# Mutating a minibinder against a thioredoxin domain-containing protein

Target, a thioredoxin domain-containing protein from Pseudomonadota: MALMYTPDEKQNLKAPHFENLLGTDGEKYNLQKVQKESGFLVMFICNHCPYVKGIMDRLPQTMEKLQKMGFGVIAINSNDAIEYEEDNFDNMVTFAKNNKFTFPYVVDEKNIVADQYEAICTPDFFLFNADGNLEYRGRLDSSGKNPASEETVPELLNAAQEIAIGGSFSGKQIPSMGCSIKRSHSDSD

Starting binder, 65 residues: NAFSSAAEAVRQYRAKAHYILRQYGLDPKDLTEEQRAFFRKGLTEFMETGEFPENMEEKFKKLLQ

Computed backbone of the complex, before any changes:
Amino acid sequence: MALMYTPDEKQNLKAPHFENLLGTDGEKYNLQKVQKESGFLVMFICNHCPYVKGIMDRLPQTMEKLQKMGFGVIAINSNDAIEYEEDNFDNMVTFAKNNKFTFPYVVDEKNIVADQYEAICTPDFFLFNADGNLEYRGRLDSSGKNPASEETVPELLNAAQEIAIGGSFSGKQIPSMGCSIKRSHSDSD
Amino acid sequence: NAFSSAAEAVRQYRAKAHYILRQYGLDPKDLTEEQRAFFRKGLTEFMETGEFPENMEEKFKKLLQ
């Protein structure tokens, strides 16, 4: 299991389009459904990564705060569910239900969307402004996979607040750390 | 459509923040961390109470040195 860090330099990225992604609620999602007045968050997660599980005590609540500030939110599982059965659709339904997700959790088959976003690991957070421009790519908060404390800095939430107010984020972004996305393999490789 | 009161609160706070910034010719992108934190805390308070922080413009002015 390879440990990965996301880039620490802000990149110029217009949100790649996606469509027809099946959610755990049985609905299909496209980018337009996620775009909201303040912006939107696209995050790559999975059901079994310790770095995802380690932030689950606060990730759903942070997403609710984003949604209340006028952000759309979508979570994408891009892992190979054939080799990694814990990431199959039934387990995604259970994961979203147990963690009380208020946002869509969708399947990205064959890593298509992950490749378009150049997503590296889980979790990998892409926070876009209302115009669809990437403003923050970094970790959820300063506690990483460890329990939150009174001293935890909610870095993603802070970025979202600044985007909601001014349309941009100019502070430092701190890389997210996580497990590599489990890519589909071809027998011909 | 009045079903998104939280979104309306963000719109109102944004308008106030931009009004203040225009008084000093400031672009949101050029704010210091202290100035950004000031607006973040104010947004949180406004969304919770429905009231702008007391003396908001005067308090911001002190952060300009």
């Amino acid at each position: 299991m390879a440990l990965m860090y996301t880039p620490d330099e802000k990149q110029n990225l217009k949100a790649p389009h996606f469509e027809n992604l099946l959610g755990t609620d049985g609905e299909k999602y496209n980018l337009q459904k996620v775009q909201k007045e303040s912006g939107f968050l696209v995050m790559f997660i999975c059901n079994h990564c310790p770095y995802v599980k380690g932030i689950m005590d606060r990730l759903p609540q942070t997403m609710e705060k984003l949604q209340k500030m006028g952000f759309g939110v979508i979570a994408i599982n891009s892992n190979d569910a054939i080799e990694y059965e814990e990431d199959n659709f039934d387990n995604m339904v259970t994961f979203a239900k147990n963690n009380k997700f208020t946002f869509p959790y969708v399947v990205d088959e064959k890593n298509i969307v992950a490749d378009q976003y150049e997503a590296i690991c889980t979790p990998d957070f892409f926070l876009f402004n209302a115009d669809g421009n990437l403003e923050y790519r970094g970790r959820l908060d300063s506690s990483g996979k460890n329990p939150a404390s009174e001293e935890t800095v909610p870095e993603l939430l802070n970025a979202a607040q600044e985007i909601a107010i001014g349309g941009s984020f100019s502070g430092k972004q701190i890389p997210s750390m996580g497990c590599s996305i489990k890519r589909s393999h071809s027998d011909s490789d | 459509n009045a079903f998104s009161s939280a979104a309306e609160a963000v719109r109102q706070y944004r308008a106030k923040a931009h009004y203040i910034l225009r008084q000093y010719g400031l672009d949101p992108k050029d704010l210091t961390e202290e100035q950004r934190a000031f607006f973040r805390k104010g947004l949180t308070e406004f969304m919770e109470t429905g009231e702008f922080p007391e003396n908001m413009e005067e308090k911001f002015k002190k952060l300009l040195q």

The site comprised two helical stretches of the target, Q67 to M69 and N158 to G166, and nearby loop residues including E37, S168 and S170. The binder met it with two helices and the loop between them.

All structures and binding outcomes here were computed, and none was measured. Each round mutated the incumbent, the best binder so far, and was compared with it.

## Round 1: K to A at position 41

This mutant was classified as affinity-enhancing in the prediction and became the incumbent. Position 41, in the binder's second helix, made no steady target contact with either side chain, so contacts did not explain the gain.

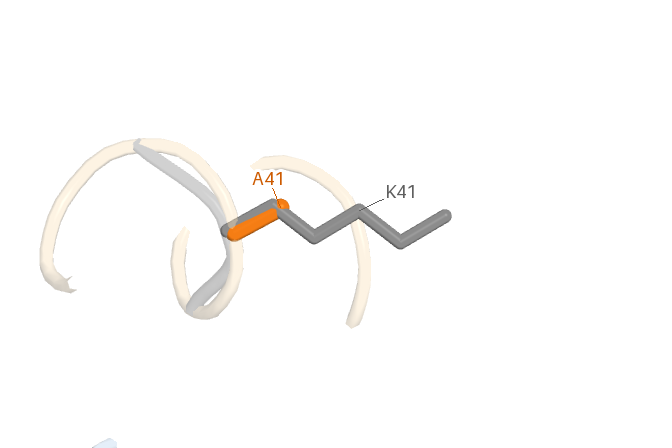
K to A at position 41, with the old side chain gray and the new orange; target residues, blue in these close-ups, are too distant to appear. Here and below, any dashes link polar atoms that lie close in one sampled model; only those that persist from model to model count as bonds in the text.

## Round 2: K to Y at position 29

In terms of predicted binding, this was a large step backward. The binder's loop residue K29 had hydrogen-bonded through its backbone to target S170; with tyrosine, the binder could not be placed confidently. Tyrosine has the same backbone, so its side chain may have disturbed the loop's fit.

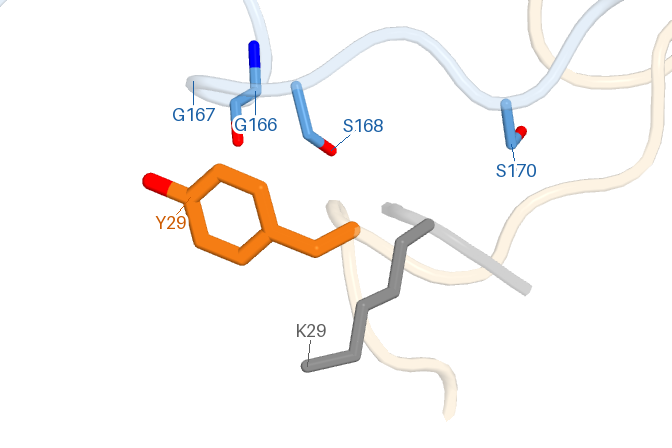
K to Y at position 29, overlaid on the earlier pose near target G166, G167, S168 and S170.

## Round 3: F to L at position 3, R to Y at 11, R to F at 14

The modelled interface was plausibly far less stable, with no reliable pose. In the binder's first helix, F3 had lacked steady contacts, R11 had formed a salt bridge with target E37, and R14 had hydrogen-bonded to the backbone of target A164. Losing the arginines was a likely cause, though neither was tested alone.

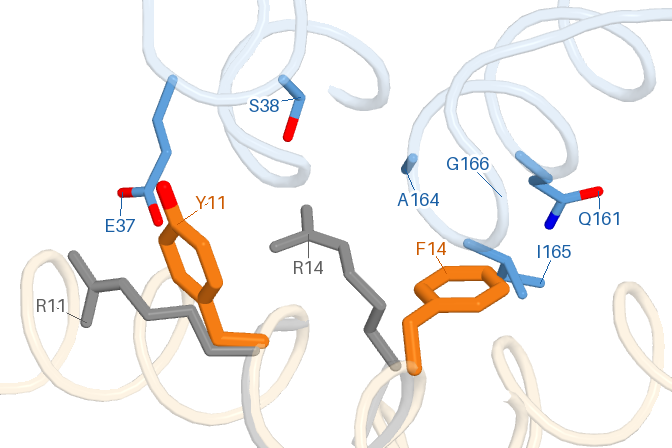
R to Y at position 11 and R to F at 14, overlaid on the earlier pose near target E37, S38, A164 and I165.

## Round 4: F to K at position 46

The predicted affinity class was improved, and the mutation was kept. Neither residue at this second-helix position touched the target steadily. Neighboring binder M47 regained the packing against target K68 seen in the starting design, suggesting an indirect effect.

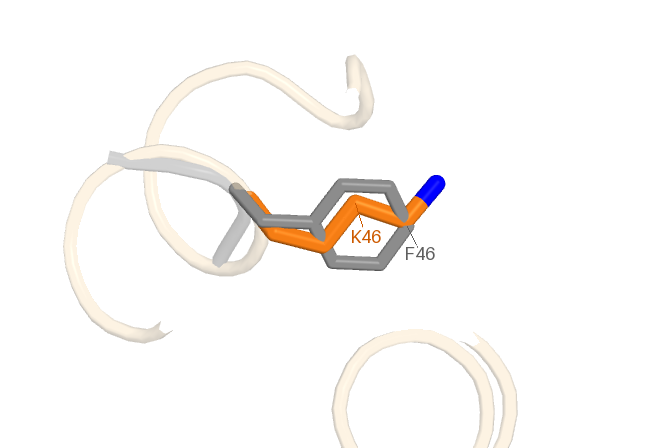
F to K at position 46, with no target residue close enough to draw.

## Round 5: F to L at position 3

Our model suggested that this mutation hindered recognition of the target. In the current incumbent, F3 lay against target Q67 and K68, whereas leucine reached only K68. The smaller, branched side chain probably covered the patch less well.

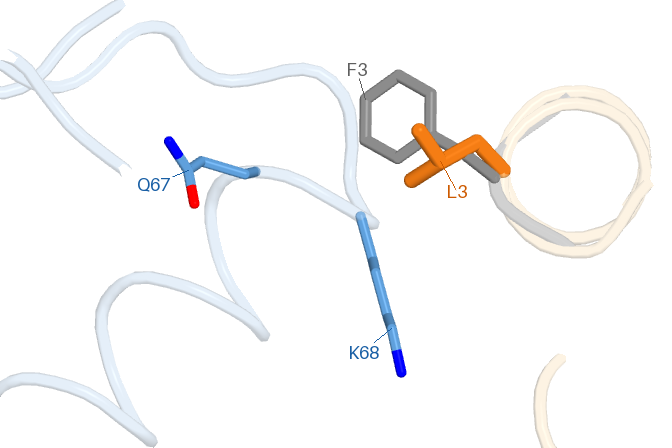
F to L at position 3, beside target Q67 and K68.

## Round 6: R to M at position 14, K to H at 29, L to Y at 43

Much weaker binding was computed, and the pose became uncertain. Binder R14 had been making a salt bridge to target E37 and hydrogen bonds to S38 and the A164 backbone, which methionine could not reproduce. Binder K29 had rested on target S168, and binder L43 on target Q161 and I165. Any of the changes could have been responsible.

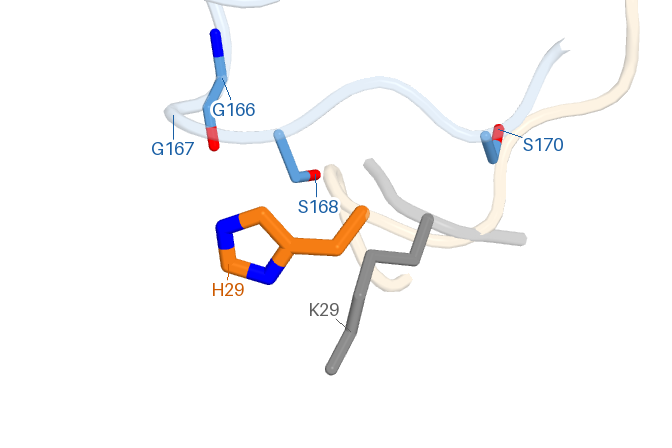
K to H at position 29, overlaid on the earlier pose near target G166, G167, S168 and S170.

## Round 7: F to M at position 3, A to L at 7, E to D at 48

This mutant was classified as affinity-enhancing by the model, and all three mutations were carried forward. Flexible M3 retained contact with both target Q67 and K68. Binder A7 had only grazed target K68, while the longer L7 packed against target E37. Position 48 remained without steady contacts. The added packing may have helped, but no mutation was isolated.

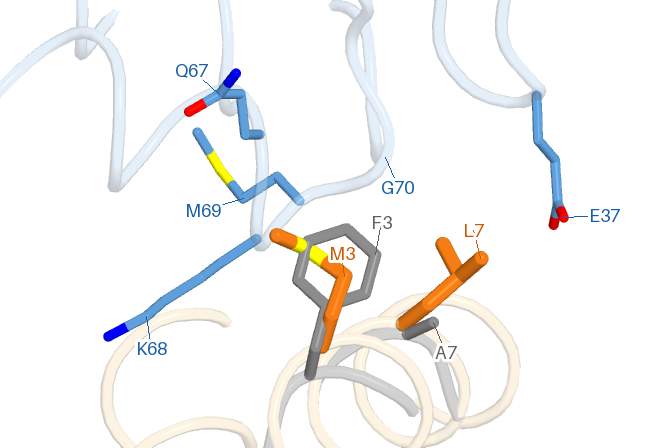
F to M at position 3 and A to L at 7, near target E37, Q67 and K68.

## Round 8: A to I at position 6, R to E at 11, K to G at 29

For predicted binding, this was a major setback, leaving no trustworthy pose. Binder A6 had sat against target K68. Glutamate at 11 would repel target E37, arginine's former partner, and glycine could loosen the loop that met target S168 and S170. These effects could not be separated.

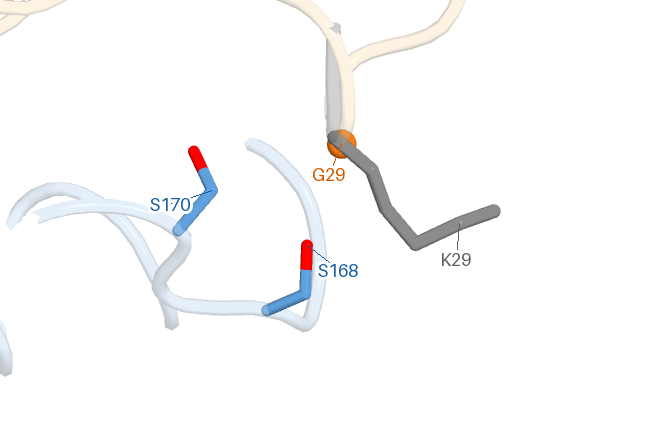
K to G at position 29, overlaid on the earlier pose near target S168 and S170.

## Round 9: R to F at position 36

The predicted interface was plausibly much less stable, and no dependable pose emerged. From the binder's second helix, R36 had packed against target E162 and formed a salt bridge with it. An uncharged ring cannot make that bridge, which probably explained the loss.

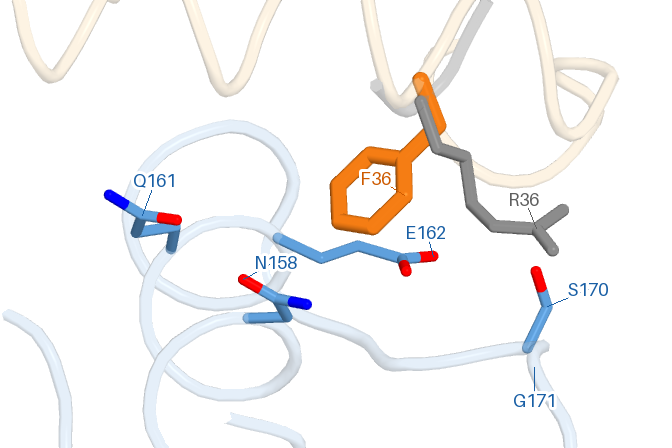
R to F at position 36, near target N158, Q161, E162 and S170.

## Round 10: S to A at position 5, A to N at 6, D to R at 27

Predicted affinity was essentially unaltered, so the incumbent stayed. Binder N6 touched target K68 as alanine had. Position 5 and loop position 27 made no steady target contacts before or after, perhaps explaining why a charge reversal was tolerated.

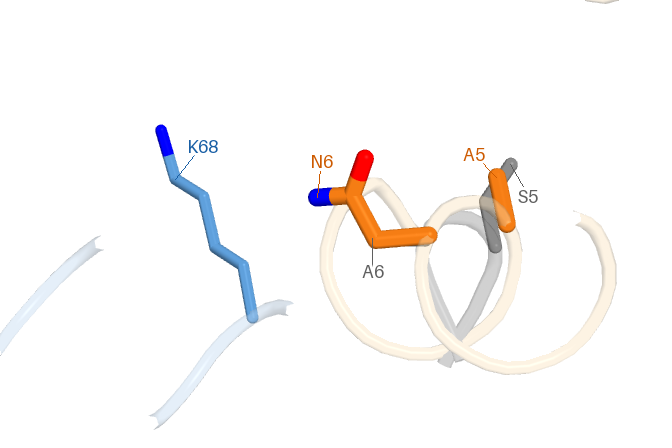
S to A at position 5 and A to N at 6, beside target K68.

## Round 11: Y to F at position 13

The model suggested little effect on recognition, and the mutation was not kept. Both rings packed against target I165, so the hydroxyl appeared dispensable.

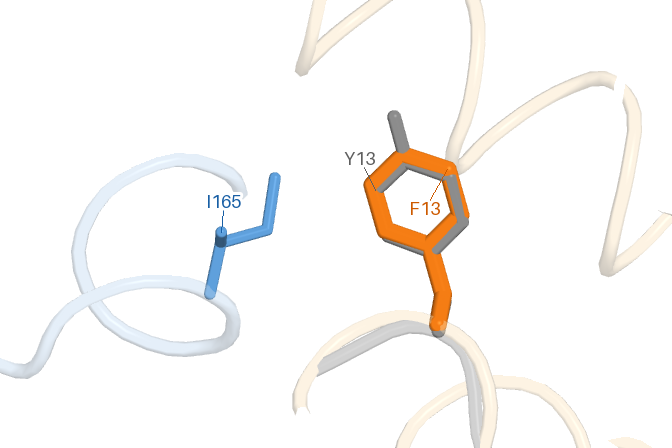
Y to F at position 13, beside target I165.

## Round 12: L to A at position 7, F to W at 39, R to W at 40

Computed binding was far weaker, without a convincing pose. Binder L7 had contacted target E37, and binder F39 had just brushed target I165. Binder R40 had lain along target N158, Q161 and E162, with a salt bridge to E162. Lost charge, lost packing and added bulk were all possible causes.

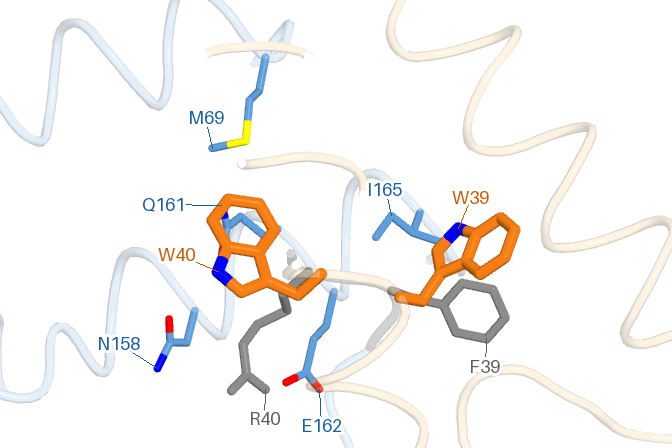
F to W at position 39 and R to W at 40, overlaid on the earlier pose near target N158, Q161, E162 and I165.

## Round 13: N to G at position 55

The prediction classified this mutant as strongly affinity-reducing. Neither residue at this loop position held a target contact, so the interface offered no explanation. Glycine may have made the binder itself too flexible.

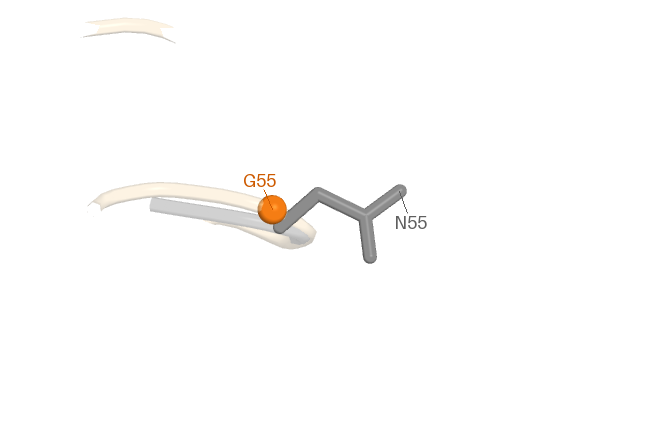
N to G at position 55, with no target residue within drawing range.

## Round 14: S to A at position 5, A to S at 6, D to R at 27

In predicted binding, this was neither a gain nor a loss, and the incumbent remained. Binder S6 kept alanine's contact with target K68, while positions 5 and 27 again lacked steady contacts. A small polar residue seemed acceptable at 6.

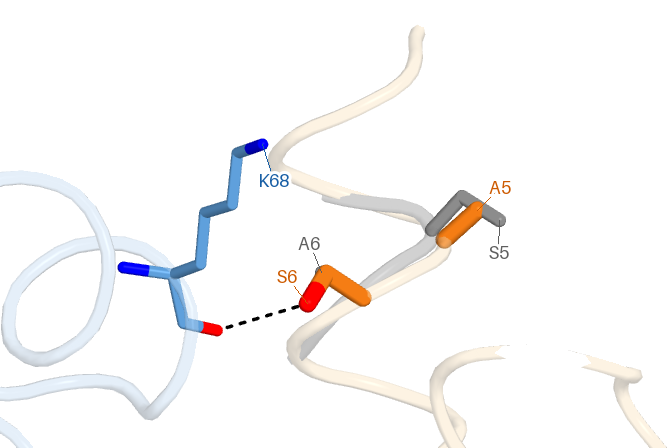
S to A at position 5 and A to S at 6, beside target K68.

## Round 15: R to N at position 40

The modelled interface was plausibly far less stable, and the binder's placement became doubtful. Short, neutral asparagine could neither replace the salt bridge to target E162 nor, presumably, span target N158 and Q161. Polarity alone seemed insufficient.

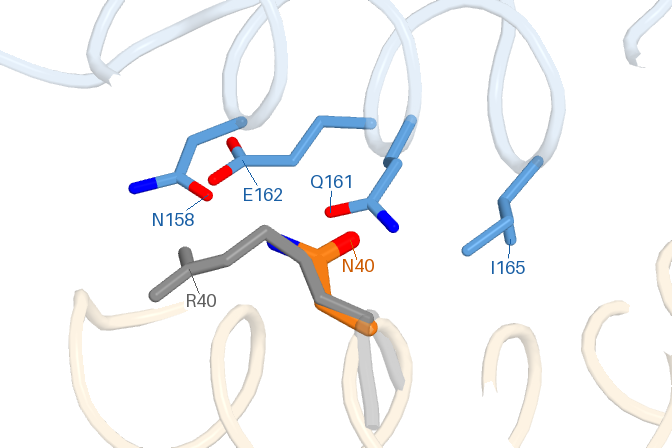
R to N at position 40, overlaid on the earlier pose near target N158, Q161, E162 and I165.

## Round 16: R to F at position 14, A to F at 17, K to Y at 29

Predicted affinity was severely compromised, and the binder adopted a different pose. Binder F14 lost arginine's polar network and packed on target Q161, E162 and I165. Position 17 went from skimming target I165 to resting on it and Q161. Binder Y29 left target S168 and S170 for K65, M69 and L157. The new packing apparently did not compensate for the lost interactions.

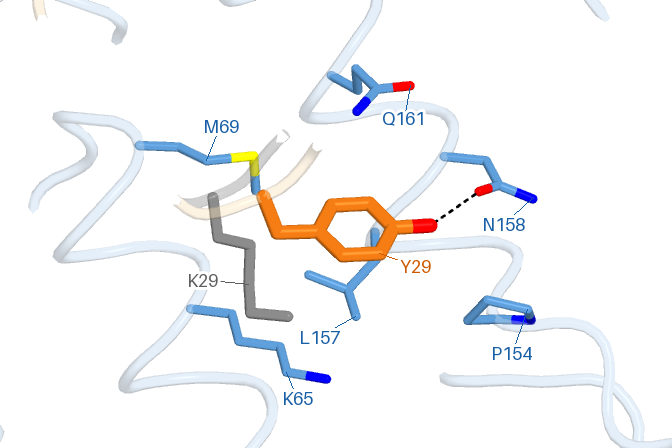
K to Y at position 29, with the old binder overlaid on the new pose near target K65, M69 and L157.

## Round 17: A to N at position 6

Our model suggested that recognition was about the same, and alanine was retained. Asparagine again touched target K68, supporting the tolerance seen in round 10.

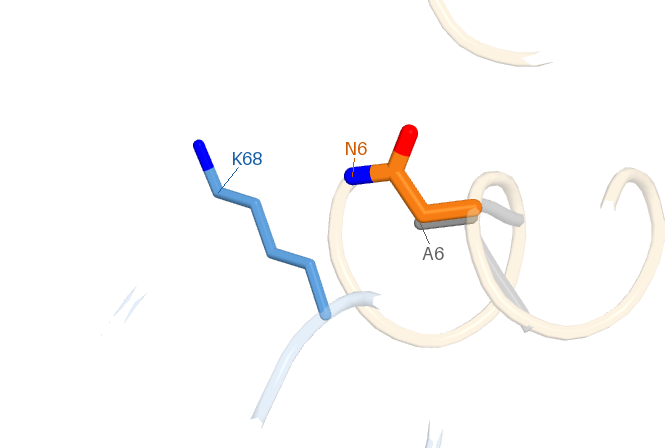
A to N at position 6, beside target K68.

## Round 18: F to Y at position 39

Much weaker binding was computed. Binder Y39 packed against target I165, which phenylalanine had scarcely reached, but binder L7 lost its contact with target E37. The extra hydroxyl may have shifted the binder or been poorly accommodated beside a nonpolar residue.

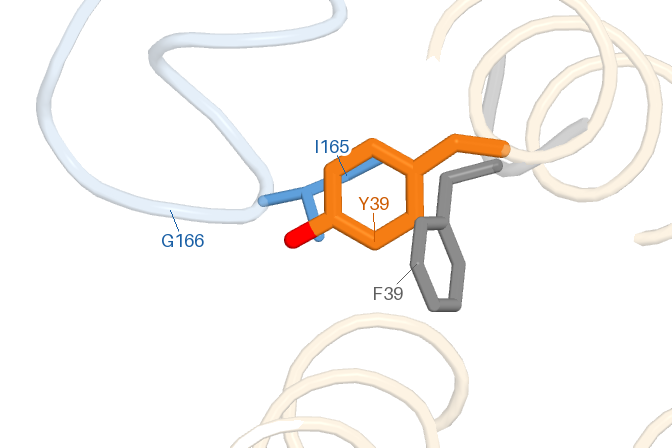
F to Y at position 39, near target I165 and G166.

## The final design and the target's preferences

The best design came from round 7: NAMSSALEAVRQYRAKAHYILRQYGLDPKDLTEEQRAFFRAGLTEKMDTGEFPENMEEKFKKLLQ

It carried F to M at position 3, A to L at 7, K to A at 41, F to K at 46 and E to D at 48. Its predicted binding was far better than the starting design's, with a confidently modelled interface.

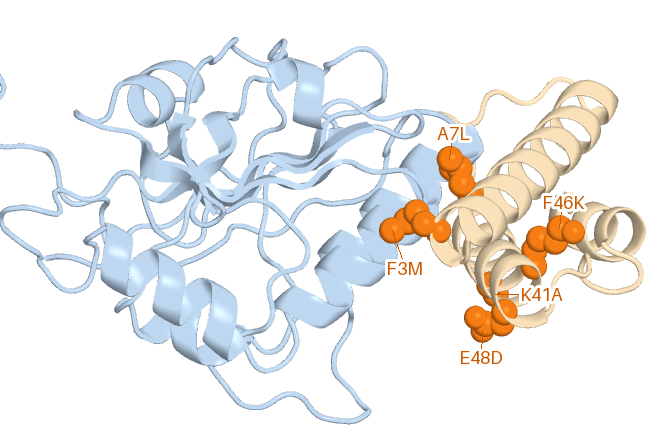
The final complex, with the target pale blue, the binder pale orange and the mutated side chains as orange spheres.

The predictions favored long, positive side chains facing the target's glutamates. The clearest cases were binder R36 and R40 at target E162. Binder R11 and R14 at target E37 also looked important, although they were only changed in combinations. In the loop, lysine at 29 was preferred beside target S168 and S170.

Nonpolar packing accompanied these charges: binder M3 on target Q67 and K68, L7 on target E37, V10 and M47 around target M69, and L43 and an aromatic ring at 13 on target I165. Binder H18 and T44, both untested, hydrogen-bonded to the target's I165 backbone and Q161, respectively. Position 6 accepted alanine, serine or asparagine.

The predictions argued against replacing the interface arginines, and against leucine at 3, tyrosine at 29 or 39, and glycine at 55. Positions without steady target contacts also deserved care, since mutations there moved predicted binding in both directions.